Scientist: How does an antibody grip a surface where greasy side chains sit beside a run of acidic ones? That is the problem posed by this site on SapgrDRAFT_0318, a bacterial UPF0102 protein.

The target sequence is: MAKHHKIGILGEKMALEYLLKQGYQLKAKNWRYGRAEIDLVVFKENILVFVEVKTRKNAAFGPPELAVTQKKQQLLFEAAAAYMHAENYEEEIRFDVIAIQLSAHEAIKHFEDAFFPIWDGNTN

The starting Fv is: VH: EVHLVESGGGLVQPGRSLRLSCAASGFTFSDYLMHWVRQAPGKGLEWVSDIKRKGDSTGYADSVKGRFTVSRDNAKNSLYLQMNSLRGEDTAIYYCAKSLLGIGGYHTRIMDVWGQGTTVTVSS VL: DIQMTQSPILLSASVGDRVTITCRASQSIRNRLNWYQQRTNGSPRLLIYAASILQSGVPSRFSGSGSGTDFTLTINSLQPDDEADYYCQQSVPSTPLTFGAGTRLEIK

Predicted complex (target, then binder):
Amino acid sequence: MAKHHKIGILGEKMALEYLLKQGYQLKAKNWRYGRAEIDLVVFKENILVFVEVKTRKNAAFGPPELAVTQKKQQLLFEAAAAYMHAENYEEEIRFDVIAIQLSAHEAIKHFEDAFFPIWDGNTN
Amino acid sequence: EVHLVESGGGLVQPGRSLRLSCAASGFTFSDYLMHWVRQAPGKGLEWVSDIKRKGDSTGYADSVKGRFTVSRDNAKNSLYLQMNSLRGEDTAIYYCAKSLLGIGGYHTRIMDVWGQGTTVTVSS
Amino acid sequence: DIQMTQSPILLSASVGDRVTITCRASQSIRNRLNWYQQRTNGSPRLLIYAASILQSGVPSRFSGSGSGTDFTLTINSLQPDDEADYYCQQSVPSTPLTFGAGTRLEIK
């Protein structure tokens, strides 16, 4: 049984609670498309937001650990596009990162517009 | 190689009509939102119109609403601009442009490839 | 509508110079700002999108910065081929697309 799976679930719960407190509306959890999964899909002020949650138990996040790789960004965009098609949504979107350090006194950091997916056009 | 070629420009009297065409190649035309942008002599760029991938939704600048109609034929990889009731202020080079992506809100409003333009002169 | 105000209107500089062009939006557009280059008798060319992301094939001497209402295009080590008109453009969804009036960059 993987410890990282359990702390990931806790981190996603904390991120959702944070976002609800900030006035976001939950649209989906663990939205899957092919091999990609978006941790949270939320909505606020006419912006549909796709959230990547990163959780660490003991260590602080450094800048490389907060980055979403280009390959991951492409997968997340494919899943986001699938969500937008399914919901007939064609307006503003945003990709955020929420970083959670479980051991920290101030555990949650929210990075709005954390990445802008670059797509090479190979996806059908 | 992505390529856009405009045609159909020319000299026309005020009040008459003209139809511009844009031939697309080197990409899957039906996957992208397309734009028309114009540039009057010695002036800056002015957005004119856009059309979504299926041709089912269009947008227009206020200066052309009710007079111009954008359309597309995905089977022919072609974009069109029907310009009616032409005025002197419609004199410009008309460019077609491809969106960076066909979906994703702001991604569709970034124009990554432009044609060479076709010149429309509206004069008595 | 979102008004885009560019300055300066005209800029004269020498090869090797560092130049900056600014763009101000009439309301916050976050990072929904693009930059285009247009050489004499040429078509517009995308340089930068999302305020700071360099388009593929654009030289690294071009850079963009800013968010909200104030944005800057910077050209480091100006080259002769950089003589052109430069336009900013906001890409906020659900509004008409609007461009700045342009900045002409002349090489001395």

Colleague: Every structure and binding effect here is computed, not measured. Numbering runs sequentially along each chain. HC and LC mark the antibody's heavy and light chains; unmarked residues are the target's. Each trial is compared with the template, the best design so far.

Scientist: Would HC Tyr106Ser + LC Asn31Lys hurt binding?

Colleague: No, it should help, and both mutations enter the template. In CDR-H3, HC Tyr106 lies against Glu92, Ile93 and Phe116; serine keeps only Phe116, while HC Leu101 picks up Ile118. LC residue 31 only grazes Asp113, before and after. Less bulk or a positive charge near that acid might help, but neither mutation can be credited alone.

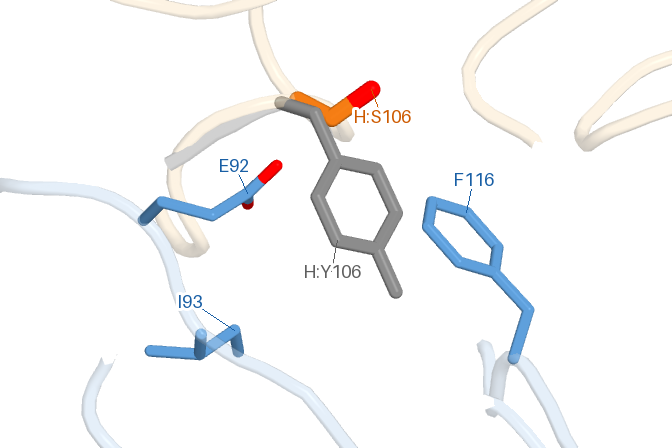
HC Tyr106Ser near Glu92, Ile93 and Phe116, with the old side chain gray, the new one orange and target residues blue. Each close-up shows one of several predicted models, with close polar atoms joined by dashes; the text follows the consensus of the predictions, so the two can differ.

Scientist: Should HC Leu101Val be considered a gain-of-binding variant?

Colleague: No, it is predicted to lose a great deal. This CDR-H3 leucine rests on Phe77 and Ile118, and with valine the model cannot settle on a pose. The shorter side chain may fail to reach that hydrophobic patch.

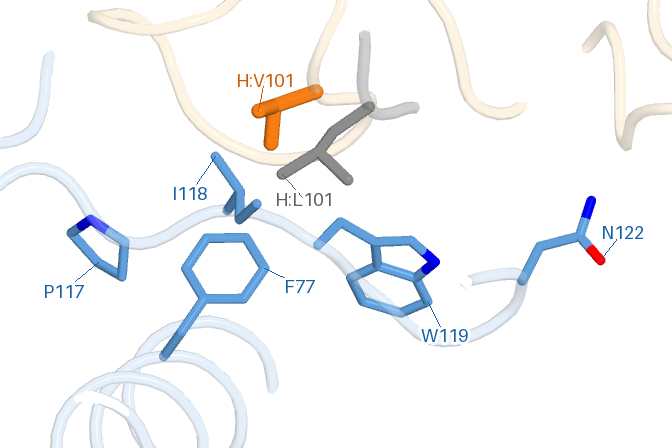
HC Leu101Val with Phe77, Ile118 and Trp119.

Scientist: Is HC His107Tyr an upgrade over the template?

Colleague: Yes, a predicted upgrade, and it is carried forward. Histidine touches Phe116 and hydrogen-bonds to the Pro117 backbone. Tyrosine does both and also packs against Phe77, Ile93 and Pro117, so its larger ring probably fills this nonpolar surface better. Nearby, HC Ile103 meets Glu90, HC Gly104 bonds backbone to backbone with Glu90, and HC Ser106 trades Phe116 for a hydrogen bond to Glu92.

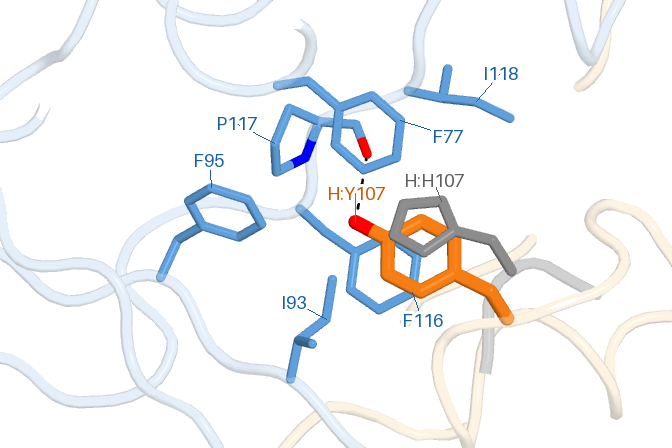
HC His107Tyr among Phe77, Ile93, Phe116 and Pro117.

Scientist: Is HC Gly105Arg a gain-of-affinity substitution?

Colleague: No, predicted affinity falls. Arginine keeps glycine's backbone hydrogen bond to Glu91 and adds packing and a salt bridge there. However, LC Arg32 loses its bond to the Ile93 backbone, which may outweigh an exposed ion pair.

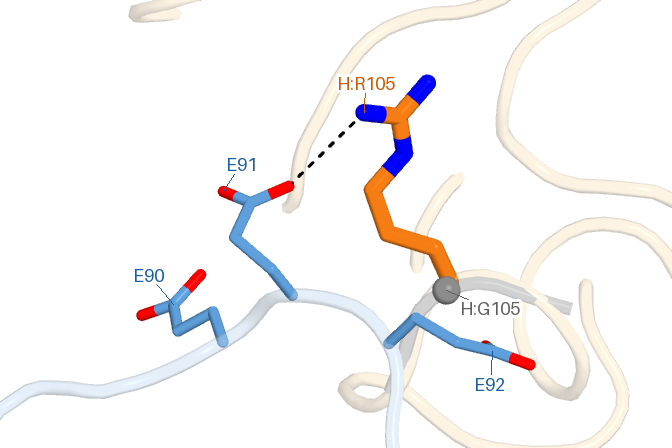
HC Gly105Arg beside Glu90, Glu91 and Glu92.

Scientist: Is HC Tyr107Lys worth pursuing?

Colleague: No, it is expected to bind worse. Of tyrosine's contacts, lysine retains only Phe116. The pose shifts, HC Ile110 leaves Phe116, and LC Arg32 loses the Ile93 backbone. A flexible, charged chain seems a poor substitute for a ring here.

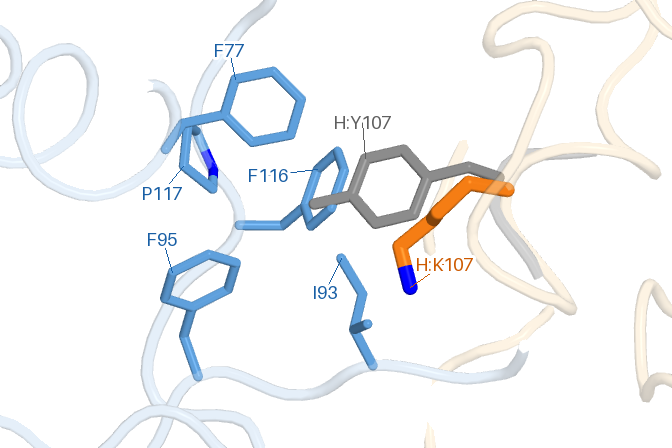
HC Tyr107Lys with Phe77, Ile93, Phe116 and Pro117.

Scientist: Judge HC Lys52Asn: does binding drop?

Colleague: Yes, the prediction is a drop. This CDR-H2 lysine forms a salt bridge with Glu91, whereas the shorter, neutral asparagine just brushes Glu90. HC Ile103 and HC Gly104 also lose Glu90, and HC Ser106 its bond to Glu92, suggesting that the charge helps hold the acidic loop against CDR-H3.

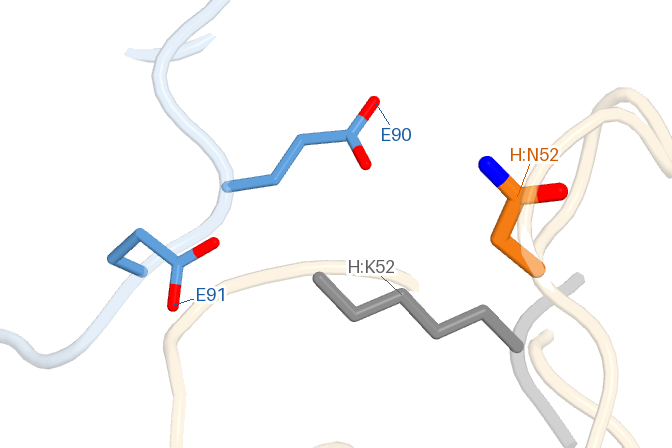
HC Lys52Asn near Glu90 and Glu91.

Scientist: Would LC Pro93Ser weaken the antibody's hold?

Colleague: No, the model shows no real effect, and the template stays. The CDR-L3 proline leans on Glu92 and serine hardly reaches it, so that packing appears to count for little.

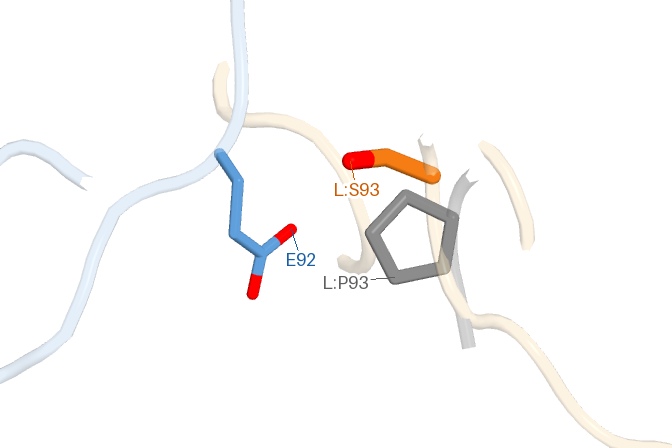
LC Pro93Ser next to Glu92.

Scientist: Does LC Arg30Asn count as a gain of binding?

Colleague: No, it is a large predicted loss. In this template, the CDR-L1 arginine pairs with Glu112, despite lying near the positive Arg94. Asparagine instead packs against Asp113 and bonds to its backbone. HC Ser106 swaps Glu92 for Phe116 and LC Ile53 gains Ile118, but HC Gly104 loses Glu90 and HC Ile110 loses Phe116. The charge may help position the whole antibody.

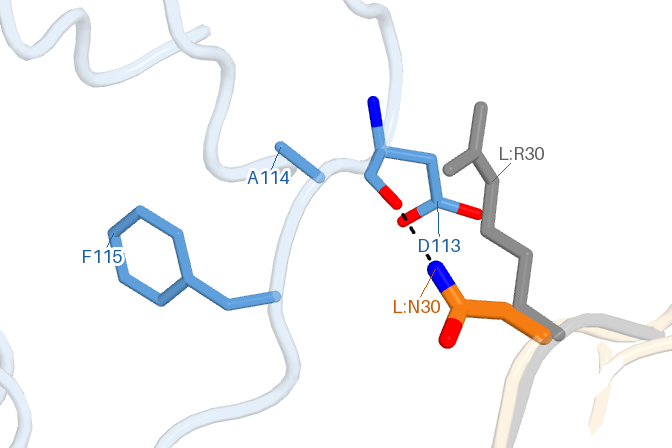
LC Arg30Asn near Asp113, Ala114 and Phe115, with the old binder laid onto the new pose.

Scientist: Is LC Arg32Lys an upgrade?

Colleague: No, it is a predicted downgrade. This CDR-L1 arginine bridges Glu92 and Asp113 and hydrogen-bonds to the Ile93 backbone; lysine keeps only Glu92. The charge is the same, but a single amine apparently cannot serve as many partners as the broad guanidinium group.

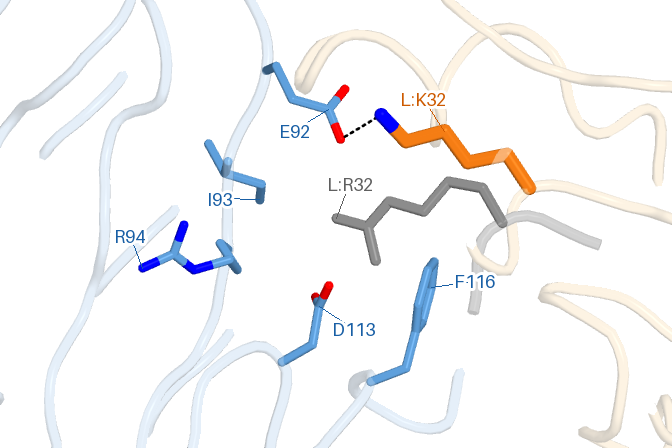
LC Arg32Lys with Glu92, Ile93 and Asp113.

Scientist: Does HC Leu101Trp gain affinity?

Colleague: Yes, computed affinity improves greatly, making this the new template. Leucine here contacts Phe77, Ile118 and Trp119. Tryptophan gives up Trp119, keeps the others and extends along the helix to Ala81 and Met84. Taken with the valine result, this suggests the patch rewards a large hydrophobic side chain.

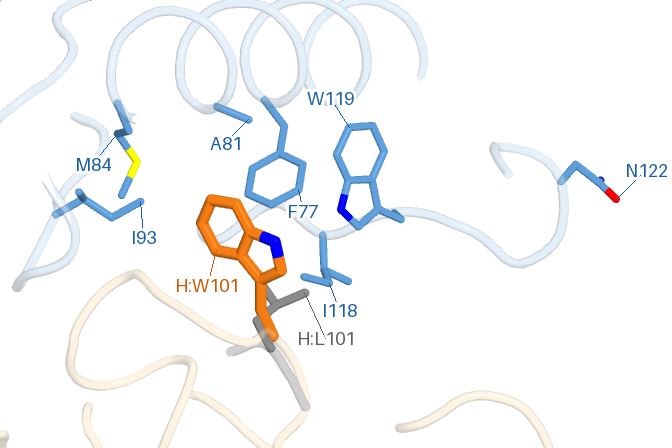
HC Leu101Trp with Phe77, Ala81, Met84, Ile118 and Trp119.

Scientist: Is HC Lys52Arg + HC Gly104Val worth pursuing?

Colleague: No, it should bind far worse. Arginine preserves the Glu91 salt bridge. Valine replaces glycine's backbone bond to Glu90 with packing against Phe77, Ala81, Met84 and Ile93. Meanwhile HC Trp101 loses Met84, HC Leu100 loses Ile118, and HC Ile103 loses Glu90. Valine may be competing for tryptophan's patch, though the paired mutations leave the cause uncertain.

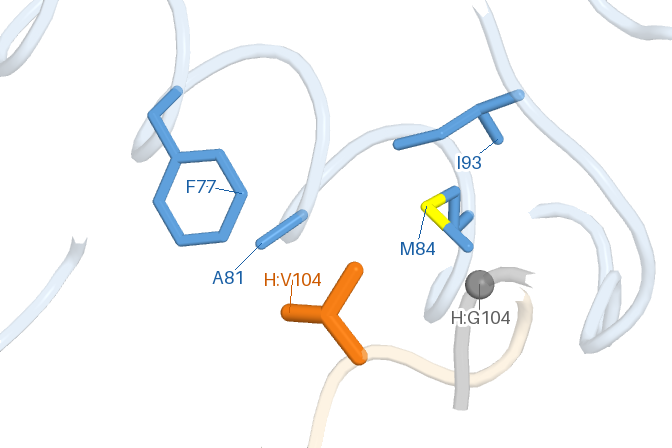
HC Gly104Val with Phe77, Ala81, Met84 and Ile93, the old binder laid onto the new pose.

Scientist: Judge HC Gly105Val + HC Tyr107Arg: does binding drop?

Colleague: Yes, steeply in the prediction. The template has glycine bonded to the Glu91 backbone and tyrosine spread across the hydrophobic surface. The variant has no reliable pose, so new contacts cannot be read. Both positions also fare worse with their earlier replacements in this template's predecessor, so either could be responsible.

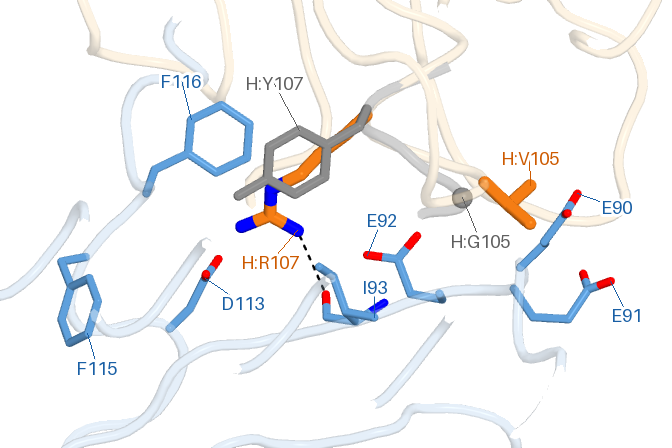
HC Gly105Val + HC Tyr107Arg with Glu91, Ile93 and Phe116.

Scientist: Would HC Gly104Glu hurt binding?

Colleague: Yes, it is predicted to hurt badly. The backbone bond to Glu90 gives way to contacts with Met84, Glu92 and Ile93, including a bond to the Ile93 backbone. HC Ser106 gains Phe116 and LC Ile53 gains Ile118, but HC Leu100 loses Ile118, HC Ile103 loses Met84, and HC Ser106 loses its backbone bond to Glu92. Acid beside acid may contribute, but neutral valine also displaces the Glu90 bond, so the loop probably needs glycine's small size or flexibility.

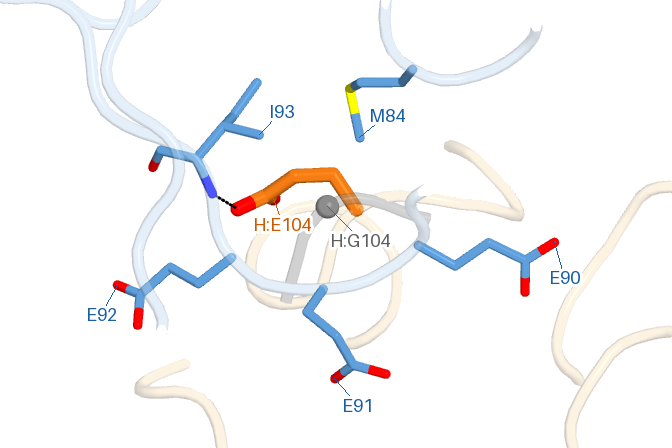
HC Gly104Glu among Met84, Glu90, Glu92 and Ile93.

Scientist: Should HC Gly104Leu + HC Ser106Arg be considered a gain-of-binding variant?

Colleague: No, the modelled loss is large. Glycine bonds to the Glu90 backbone and serine to Glu92, while the variant yields no trustworthy placement. That fits a need for HC Gly104, although arginine's share is unknown.

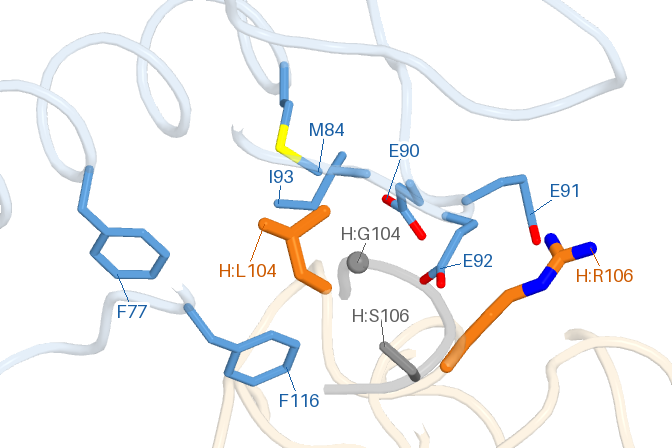
HC Gly104Leu + HC Ser106Arg near Glu90 and Glu92, with the variant laid onto the earlier design's pose.

Scientist: Is LC Ala50Gly + LC Pro93Asp an upgrade?

Colleague: No, a predicted downgrade. The CDR-L2 alanine's methyl rests on Phe116, which glycine scarcely touches. Aspartate still packs against Glu92 but brings like charges together. LC Arg30 gains packing with Asp113 and LC Tyr49 bonds to the Trp119 backbone, yet HC Leu100 and HC Tyr107 lose Ile118, and the latter loses its Pro117 bond. Lost packing, repulsion or both could explain it.

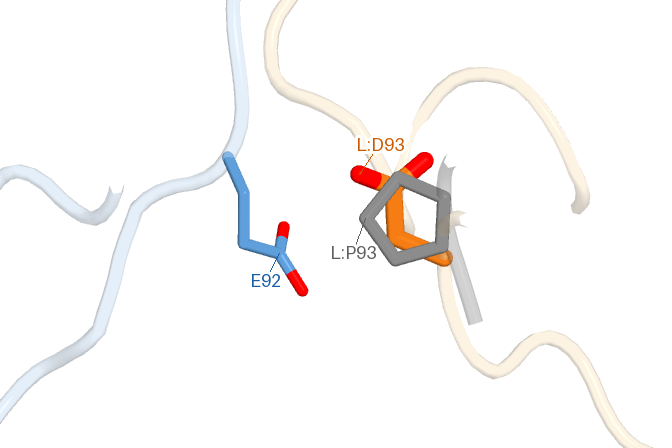
LC Pro93Asp beside Glu92.

Scientist: Which design comes out best?

Colleague: The one carrying HC Leu101Trp + HC Tyr106Ser + HC His107Tyr + LC Asn31Lys. It is predicted to bind far better than the start, with a confidently modelled interface.

Its sequence is: VH: EVHLVESGGGLVQPGRSLRLSCAASGFTFSDYLMHWVRQAPGKGLEWVSDIKRKGDSTGYADSVKGRFTVSRDNAKNSLYLQMNSLRGEDTAIYYCAKSLWGIGGSYTRIMDVWGQGTTVTVSS VL: DIQMTQSPILLSASVGDRVTITCRASQSIRKRLNWYQQRTNGSPRLLIYAASILQSGVPSRFSGSGSGTDFTLTINSLQPDDEADYYCQQSVPSTPLTFGAGTRLEIK

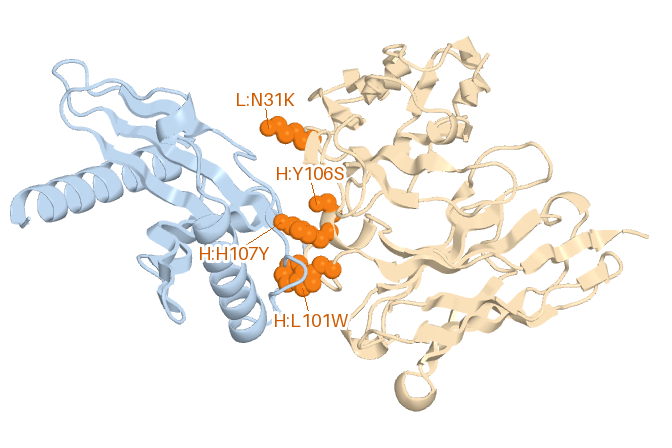
The final complex, with the target pale blue, the binder pale orange and side chains that differ from the start as orange spheres.

Scientist: So what does this target want from a binder?

Colleague: The predictions favor large aromatics on its hydrophobic surface: HC Trp101 over Phe77, Ala81, Met84 and Ile118, and HC Tyr107 over Phe77, Ile93 and Phe116 through Ile118. Between them, they favor HC Gly104, HC Gly105 and, less certainly, HC Ser106, lying along Glu90 to Glu92 with backbone hydrogen bonds. The acids call for positive partners: HC Lys52 at Glu91, and LC Arg30 and LC Arg32 at Glu92 and Asp113, with arginine preferred to lysine at LC 32.

The predictions argue against shrinking or charging the aromatic anchors, neutralizing those positive partners, placing new acids beside the acidic loop, or putting side chains on the two glycines, even when that adds contacts.